Side-chain edits to an antibody Fv modelled against a YlxR family protein

The target is a YlxR family protein from Mycoplasmatota, with the sequence: MKIYKRRCIIAREQFPVNELIRFVMTQNKEIKIDFLNSKTRIHGRGAYVENKEDKIRQVLDKKLLNRAFKTNIDKAVYQQLSAEMELEWQKKKKENQI

The starting binder is an antibody Fv, with the sequence: VH: QVQLVQSGAEVKKPGSSVKVSCKASGGSLDDYIISWVRQAPGQGLEYLGYIVPIVSYTRYNQKFKGRVTITADKSTSTAYMELSSLRSEDTAVYYCARGDFLLLFDDDSEYWGQGTMVTVSS VL: DVVMTQSPLSLPVTLGQPASISCRSSQSLLDDEGNTYLYWFQQRPGQSPRRLIYKVSNRDSGVPDRFSGSGSGTDFTLKISRVEAEDVGVYYCMQRLEFPYTFGQGTKLEIK

The two are predicted to dock like this:
């Protein structure tokens, strides 16, 4: 089984996709999170980040998706993305405690 | 027009450290990646490492593990490379180079400093 | 580390004639998205390196169209269609797929 690699937007290095998350800009200019751990793919232009809390917080706090997608992304969208990531991290912490 | 101006030549004794500066004009460091490359006399090019200043992310060639430190000062648009525990084989011209943060999207600009000769002699 | 091997290492050329420089990498420079991270640099005597070509075949701004790059996988070529006196210097290939990024040994181009 081949694990594909993608370049992280801040580390400028390739990582196996199971170590990354993907931010997606769809044709409708919506920004979604693809955790790359399901068979369902979100179609659109992707920006990949190491799946680490500190790296993801830097991307969202510094608005690096604006640069990665070459567009201005509304502050409310960043707030929603941050909330989705916090829920995912809380979910993972709960799973590890069992 | 972007220019990278490096600090002047240095003569150092073995065991000491050197810190080379690289001042960028024409923009914020937050938009760029800053690389450091060296060239021993009559030799080829060797990559030391880089910094992504907006997130203070650094990566160093393992060959220089523990001896290279790369930093940036956003207020002065200046990057620094410090090499410690100098040896005679560290004698080289040290270059900084600036690329676009979005290099993954086919940026067409890369600028190099003039180079800084560091001579390590006993 | 990815090893980059250039040939020839010394290339004397008559003015106005073509020149060709070969570069071979120890592994494919192709990523999973179809990008190939091979770069060419020129270093004129006494000067800093200058990038000529990015991602195999794309010329940097201000690079004359007599310079062209080609290749795929592990084998790459830089061509100069008509060598001019200002082309004297050392040419390096470089890979940026795997860290640490690495250069070839260089090819010294001279006018004979």
């Amino acid at each position: 089984m081949k694990i594909y690699k993608r370049r992280c937007i801040i580390a400028r290095e390739q990582f196996p996709v199971n170590e990354l998350i993907r931010f997606v800009m769809t044709q409708n200019k919506e920004i979604k999170i693809d955790f790359l751990n399901s068979k369902t793919r979100i179609h659109g232009r992707g920006a990949y980040v190491e799946n680490k809390e500190d790296k993801i917080r830097q991307v969202l706090d510094k608005k690096l998706l604006n640069r990665a997608f070459k567009t201005n992304i509304d502050k409310a969208v960043y707030q929603q993305l941050s909330a989705e990531m916090e829920l995912e991290w809380q979910k993972k912490k709960k799973e590890n405690q069992i | 027009q972007v220019q990278l101006v490096q600090s002047g030549a240095e003569v150092k004794k073995p065991g000491s450290s050197v810190k080379v500066s690289c001042k960028a004009s024409g923009g914020s460091l937050d938009d760029y990646i800053i690389s450091w490359v060296r060239q021993a006399p009559g030799q080829g090019l060797e990559y030391l490492g880089y910094i992504v200043p907006i997130v203070s992310y650094t990566r160093y060639n393992q060959k220089f593990k523990g001896r290279v430190t790369i930093t940036a000062d956003k207020s002065t648009s200046t990057a620094y490379m410090e090499l410690s525990s100098l040896r005679s084989e560290d004698t080289a011209v040290y270059y900084c180079a600036r690329g676009d943060f979005l290099l993954l999207f086919d940026d067409d600009s890369e600028y190099w400093g003039q180079g800084t000769m560091v001579t390590v002699s006993s | 580390d990815v090893v980059m091997t250039q040939s020839p290492l010394s290339l004397p050329v008559t003015l106005g004639q073509p020149a060709s420089i070969s570069c071979r990498s120890s592994q494919s420079l192709l990523d999973d998205e179809g990008n190939t991270y091979l770069y060419w640099f020129q270093q004129r005597p006494g000067q800093s390196p200058r990038r000529l070509i990015y991602k195999v075949s794309n010329r940097d701004s201000g690079v004359p169209d007599r310079f062209s790059g080609s290749g795929s996988g592990t084998d790459f070529t830089l061509k100069i269609s008509r060598v001019e006196a200002e082309d004297v210097g050392v040419y390096y290939c470089m890979q940026r797929l795997e860290f640490p990024y690495t250069f070839g040994q260089g090819t010294k181009l001279e006018i004979k």

Numbering is sequential along each chain and follows no antibody scheme. Binder residues carry the prefix VH or VL, and residues without a prefix belong to the target.

The site is largely basic, with some nonpolar surface. In the starting model, VL lies along Tyr4, Lys5, Arg6, Arg7 and Gln14. VH covers the stretch from Ala11 to Glu13 and a helical surface bearing Lys55, Gln58, Lys62, Leu64 and Arg67.

All structures here are computer models, and effects on binding are predicted by scoring their interfaces, not measured. Each mutant is made from and compared with the parent, the best design up to that point.

1. With VL Tyr37 to Trp and VL Leu97 to Asn, predicted affinity increases. VL Trp37 lies against Arg7 as the tyrosine did, offering a broader ring to the guanidinium group. Where the leucine rested on Gln14, VL Asn97 makes backbone hydrogen bonds to Arg7 and Gln14 and a further hydrogen bond to Arg7. VL Asp31 gains a salt bridge to Arg7, while VL Glu33 loses one to Arg6. Fuller engagement of Arg7 plausibly explains the gain, although the two edits cannot be separated. Both are carried forward.

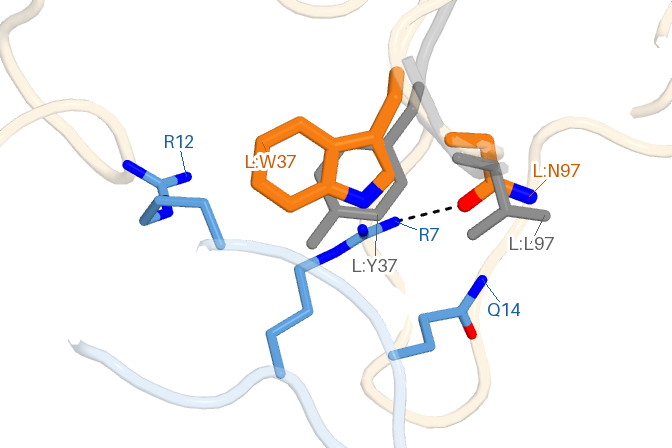
VL Leu97 to Asn and VL Tyr37 to Trp, with old side chains in gray, new ones in orange and target residues Arg7, Arg12 and Gln14 in blue. Only one of the repeated predictions is pictured each time, with dashes for its possible hydrogen bonds; some don't hold up in repeat predictions, and the text doesn't count them.

2. The mutant combining VH Val55 to His and VH Arg59 to Asn scores far below the parent. In the parent, VH Val55 sits against Gln58 and makes a backbone hydrogen bond to it, while VH Arg59 forms a salt bridge with Glu13. The mutant cannot be placed reliably on the target, so its contacts are unknown. Histidine may be too bulky for the valine's place, and asparagine cannot supply the arginine's charge, so either edit could be responsible.

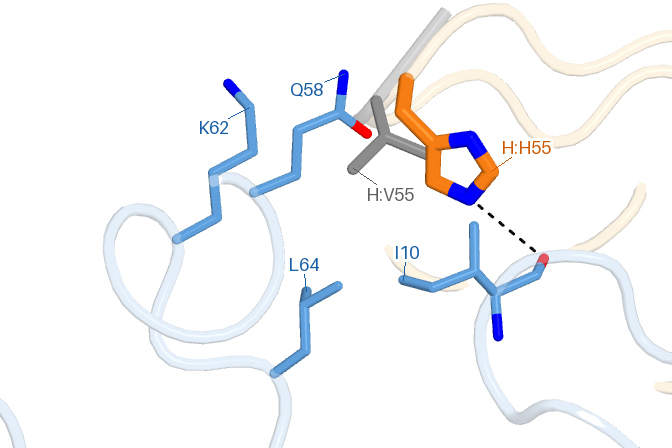
VH Val55 to His, shown with Ile10, Gln58, Lys62 and Leu64 of the target.

3. Together, VL Glu33 to Gln, VL Asn97 to Leu and VL Glu98 to Phe are predicted to be deleterious. VL Gln33 stays against Arg6, but VL Leu97 trades the asparagine's hydrogen bonds for simple contact with Gln14. VL Phe98 loses the glutamate's hydrogen bond to Gln14 and finds no lasting partner. The salt bridges from VL Asp31 to Arg7 and VH Asp31 to Arg67 also disappear. A thinner polar network is the likely cause, and the parent is retained.

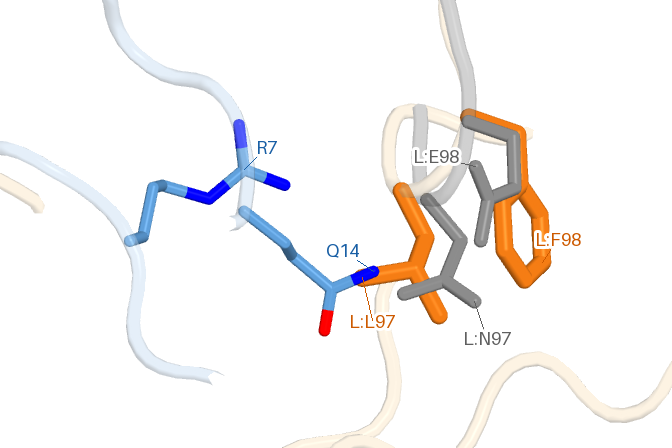
VL Asn97 to Leu and VL Glu98 to Phe, with target residues Arg7 and Gln14.

4. Predicted affinity decreases sharply with VH Asp31 to Gly and VL Asp31 to Pro. In the parent these aspartates form salt bridges with Arg67 and Arg7, respectively. The mutant yields no dependable model of the complex. Removing two acids that face a basic surface could account for the result, but glycine and proline may also disturb the shapes of their loops.

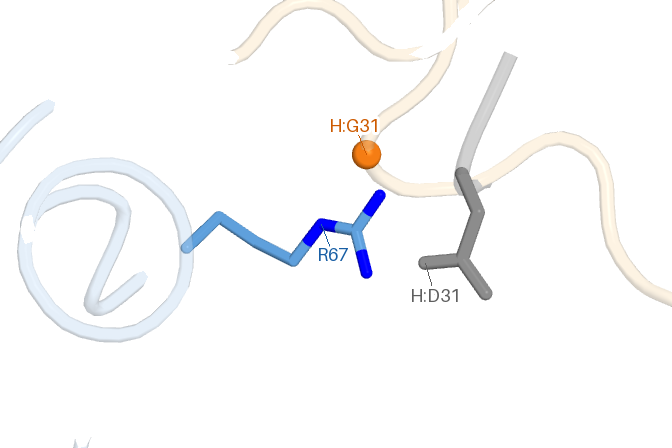
VH Asp31 to Gly, shown with target Arg67.

5. VH Phe105 to Gly is predicted to be neutral. Neither residue at this CDR-H3 position holds a stable contact with the target. Elsewhere, VL Tyr101 gains a hydrogen bond to the backbone of Arg12 and VH Tyr50 loses one to the backbone of Ala11, among other shifts. The ring appears dispensable, but the parent stays unchanged.

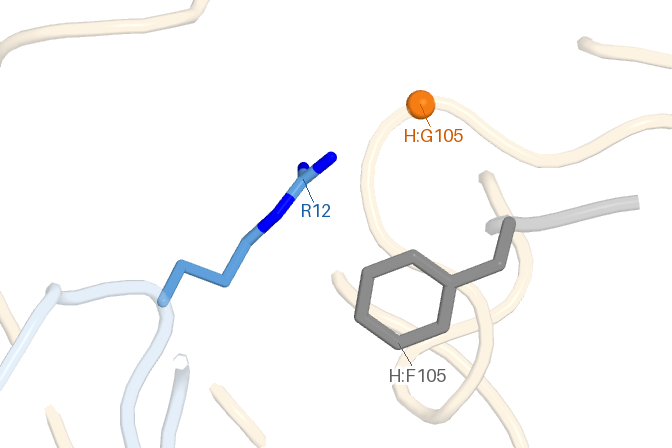
VH Phe105 to Gly and target Arg12, with the old binder laid onto the new pose.

6. The VH Leu102 to Ile mutant scores about level with the parent. The leucine touches Ile9 and Arg67, whereas the isoleucine lies against Arg12. One packing arrangement seems to replace another of similar worth, and the edit is not adopted.

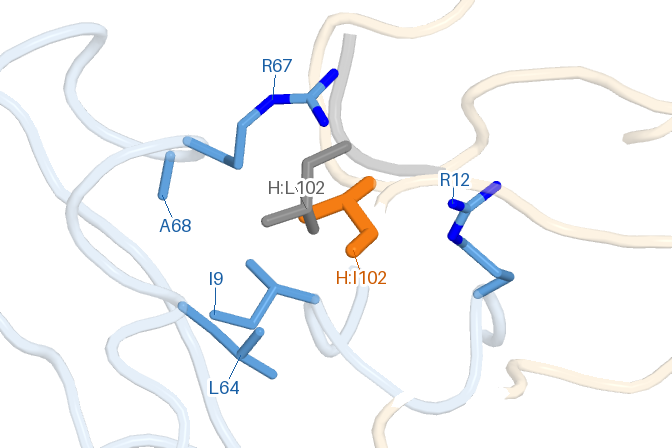
VH Leu102 to Ile among target residues Ile9, Arg12, Leu64, Arg67 and Ala68.

7. The modelled interface improves with VH Gly99 to Arg. Neither residue makes steady contact with the target, so direct contacts do not explain the result. Nearby, VH Leu102 gains a backbone hydrogen bond to Arg12 and VH Leu103 reaches Ile9. VH Asp30 also gains a backbone hydrogen bond to Arg67, while some VH packing against Arg67, Lys62 and Glu13 is lost. The arginine may act indirectly, by restricting or reshaping CDR-H3. This mutant becomes the parent.

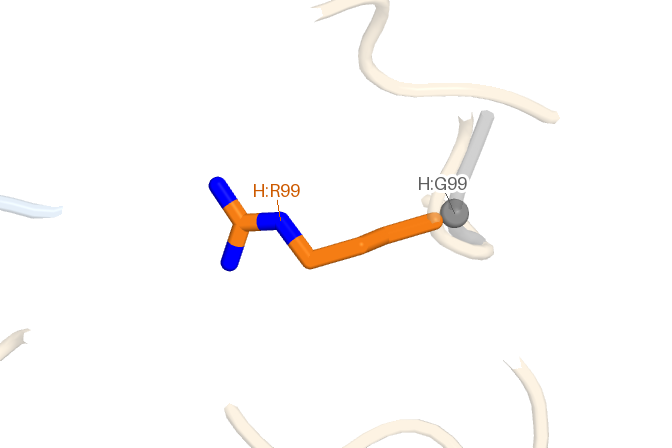
VH Gly99 to Arg, with no target residue close enough to be drawn.

8. VH Tyr57 to Lys decreases predicted affinity. The tyrosine spans Ile10, Ala11 and Lys55, but the lysine keeps only the contact with Ala11. A flexible cation probably covers this patch less well than a flat ring, and it may be repelled by Lys55. The tyrosine is kept.

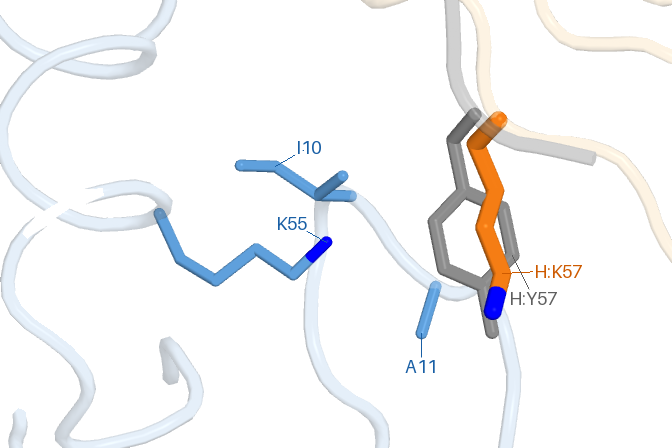
VH Tyr57 to Lys, with Ile10, Ala11 and Lys55 of the target.

9. VL Glu33 to Asp leaves predicted affinity essentially unchanged. The shorter acid remains against Arg6 and adds a salt bridge to it. That ion pair brings no evident advantage, perhaps because it only repays the cost of removing water from both charges. The parent stands.

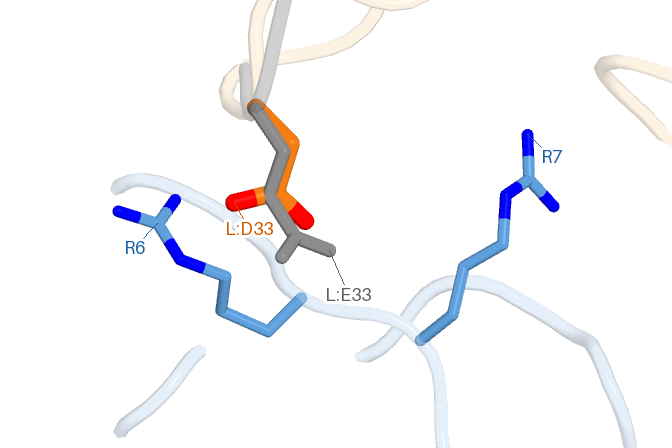
VL Glu33 to Asp beside target residues Arg6 and Arg7.

10. VL Glu33 to Asn is predicted to be neutral and is not taken up. Asparagine rests on Arg6 just as glutamate does. Taken with mutant 9, this suggests that the position needs no negative charge, even though it faces an arginine.

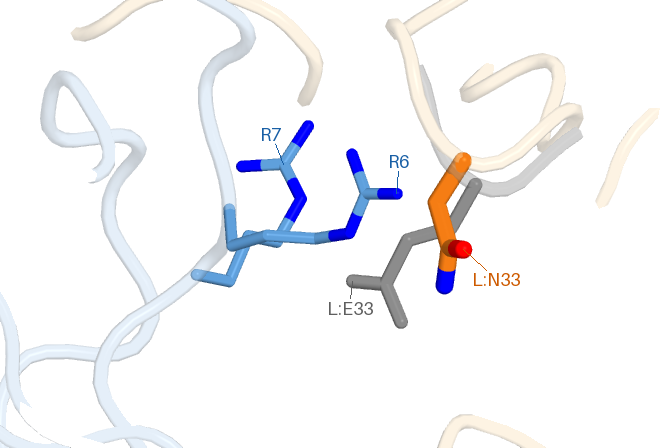
VL Glu33 to Asn, shown with target Arg6 and Arg7.

11. With VL Glu98 to Tyr, the mutant scores about the same as the parent, which is retained. Both side chains only graze Gln14, so the position appears peripheral. The tolerance here and at VL position 33 points to the loss of VL Asn97 as the likeliest problem in mutant 3, without proving it.

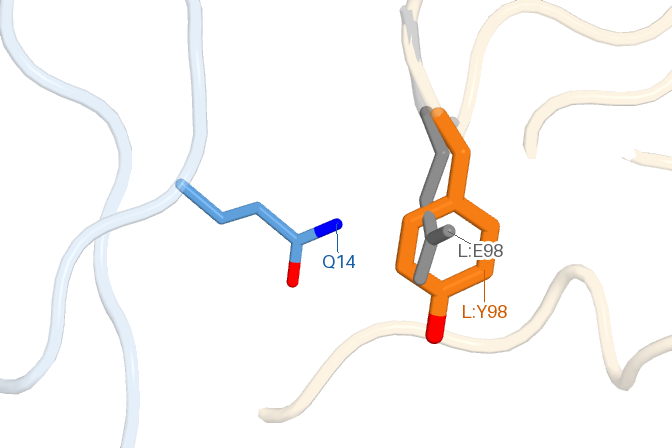
VL Glu98 to Tyr and target Gln14.

12. The modelled interface deteriorates with VH Phe101 to Ser and VL Arg96 to Trp. VH Ser101 replaces the ring's packing against Arg12 with a backbone hydrogen bond. VL Trp96 makes a backbone hydrogen bond to Arg7, which VL Arg96 scarcely reached. However, Arg7 loses its salt bridge with VL Asp31 and a hydrogen bond from VL Asn97, and VH Leu103 leaves Leu64. The missing ring, the disturbance around Arg7 or both may be responsible, and neither edit is kept.

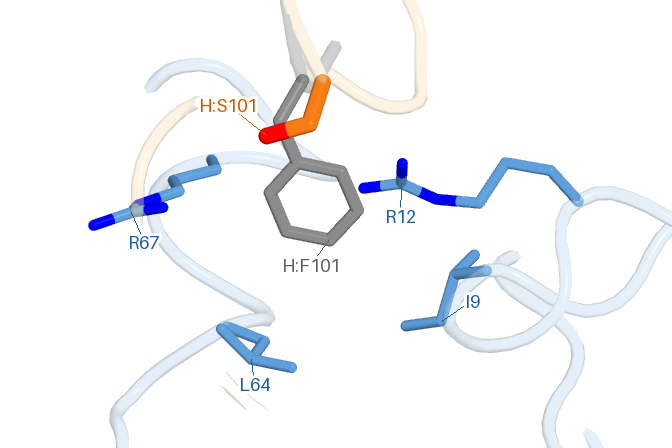
VH Phe101 to Ser, with target residues Ile9, Arg12, Leu64 and Arg67.

13. The combination of VH Phe101 to Tyr, VH Leu102 to Ile and VH Phe105 to Gly is predicted to be beneficial. VH Tyr101 keeps a ring against Arg12 and adds a hydrogen bond to the backbone of Ile9. VH Ile102 preserves the backbone hydrogen bond to Arg12, and VH Gly105 gives up only a glancing contact with that residue. VH Leu104 also gains contact with Phe69. The tyrosine hydroxyl is an attractive explanation, since the other two edits are individually neutral in mutants 5 and 6. Those have an earlier parent, however, and a joint effect remains possible. All three edits are carried forward.

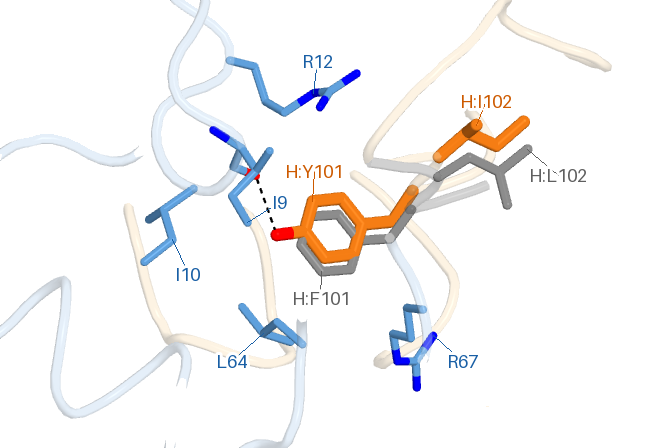
VH Phe101 to Tyr and VH Leu102 to Ile, with Ile9, Ile10, Arg12, Leu64 and Arg67 of the target.

14. The mutant carrying VH Leu103 to Glu and VL Glu33 to Asp scores below the parent and is set aside. VH Leu103 nestles among Ile9, Leu64, Arg67 and Ala68, whereas the glutamate makes only a backbone hydrogen bond to Arg12. Neighbouring VH Leu104 loses Arg45 and Ala47. VL Asp33 pairs with Arg6 as it does in the neutral mutant 9, so the VH edit is the probable cause. A carboxylate seems poorly suited to this mostly nonpolar patch, despite the arginines around it.

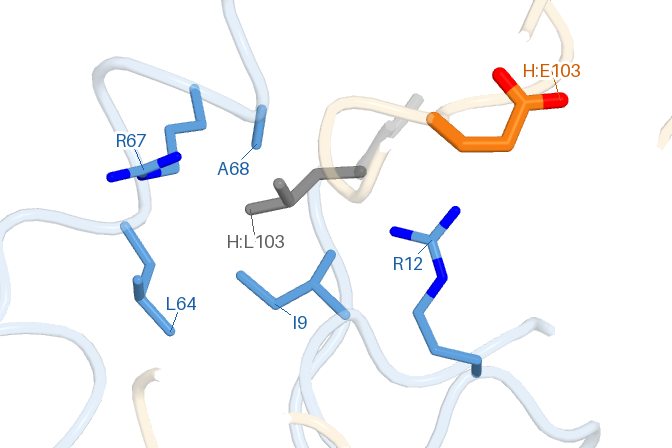
VH Leu103 to Glu among target residues Ile9, Arg12, Leu64, Arg67 and Ala68.

15. With VH Leu104 to Phe and VL Trp37 to Met, predicted affinity decreases. The leucine contacts Arg45, Ala47, Ala68 and Phe69, but the phenylalanine retains only Arg45 and Ala68, and VH Leu103 loses Leu64. VL Met37 still touches Arg7, though without an aromatic face. A poorer fit in VH and the loss of a possible cation–π interaction in VL could each contribute. Neither edit is adopted.

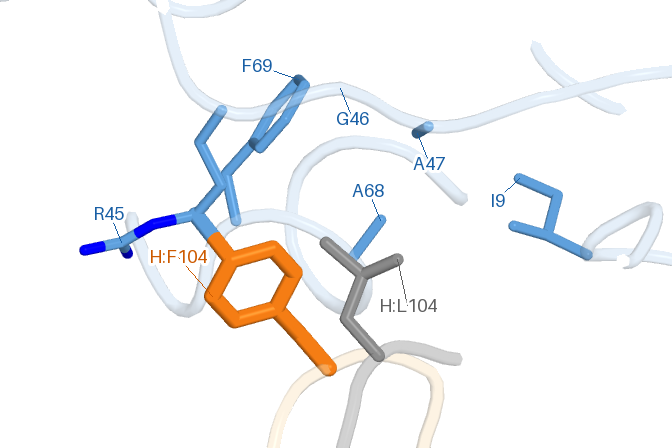
VH Leu104 to Phe, with target residues Ile9, Arg45, Gly46, Ala47, Ala68 and Phe69.

16. VL Glu98 to Asp has no appreciable effect on predicted affinity. In this parent the glutamate has no persistent partner on the target, and the aspartate merely brushes Gln14. As in mutant 11, the position appears to contribute little, and the parent is kept.

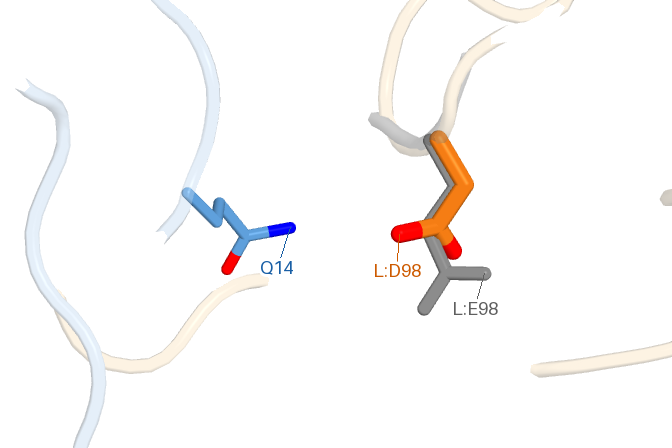
VL Glu98 to Asp, shown with target Gln14.

The best design overall is mutant 13, which scores far above the starting Fv and has a confidently modelled interface. It carries VL Tyr37 to Trp, VL Leu97 to Asn, VH Gly99 to Arg, VH Phe101 to Tyr, VH Leu102 to Ile and VH Phe105 to Gly.

Its sequence is: VH: QVQLVQSGAEVKKPGSSVKVSCKASGGSLDDYIISWVRQAPGQGLEYLGYIVPIVSYTRYNQKFKGRVTITADKSTSTAYMELSSLRSEDTAVYYCARRDYILLGDDDSEYWGQGTMVTVSS VL: DVVMTQSPLSLPVTLGQPASISCRSSQSLLDDEGNTWLYWFQQRPGQSPRRLIYKVSNRDSGVPDRFSGSGSGTDFTLKISRVEAEDVGVYYCMQRNEFPYTFGQGTKLEIK

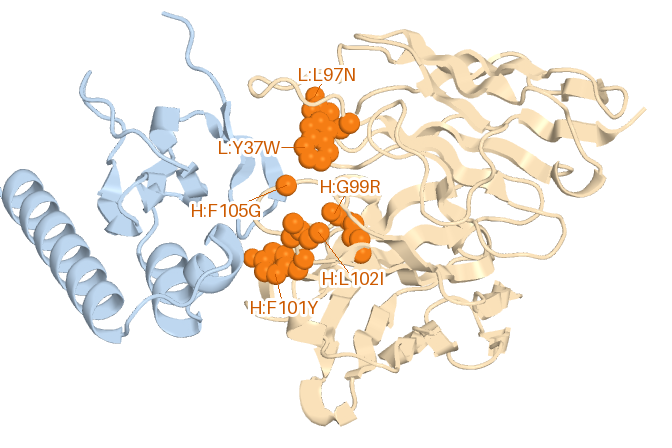
The whole final complex, with the target in pale blue, the binder in pale orange and the side chains that differ from the start as orange spheres.

Against this target, the predictions favor a binder that surrounds selected arginines and covers the nonpolar surface between them. Arg7 is best served by an aromatic ring, a hydrogen-bonding amide and an acid, supplied by VL Trp37, VL Asn97 and VL Asp31. Arg67 pairs with VH Asp31, and Glu13 with VH Arg59. In CDR-H2, the favored arrangement also keeps compact VH Val55 against Gln58 and the ring of VH Tyr57 over Ile10, Ala11 and Lys55. In CDR-H3, it places VH Tyr101 between Arg12 and the backbone of Ile9, and aliphatic VH Leu103 and VH Leu104 on the patch formed by Ile9, Ala47, Leu64, Ala68 and Phe69. Arginine is preferred to glycine at VH position 99, apparently for an indirect reason. Of these preferences, only those at VH positions 57 and 99 rest on single edits, and the others are inferred from combinations.

The predictions disfavor charged replacements for VH Tyr57 or VH Leu103, as well as combinations that remove the salt bridges to Arg7, Arg67 or Glu13, strip the rings from VH position 101 or VL position 37, or enlarge VH position 55 or 104. VL positions 33 and 98 accept every single substitution tried without predicted gain, so an extra salt bridge is not in itself an improvement, even on so basic a surface.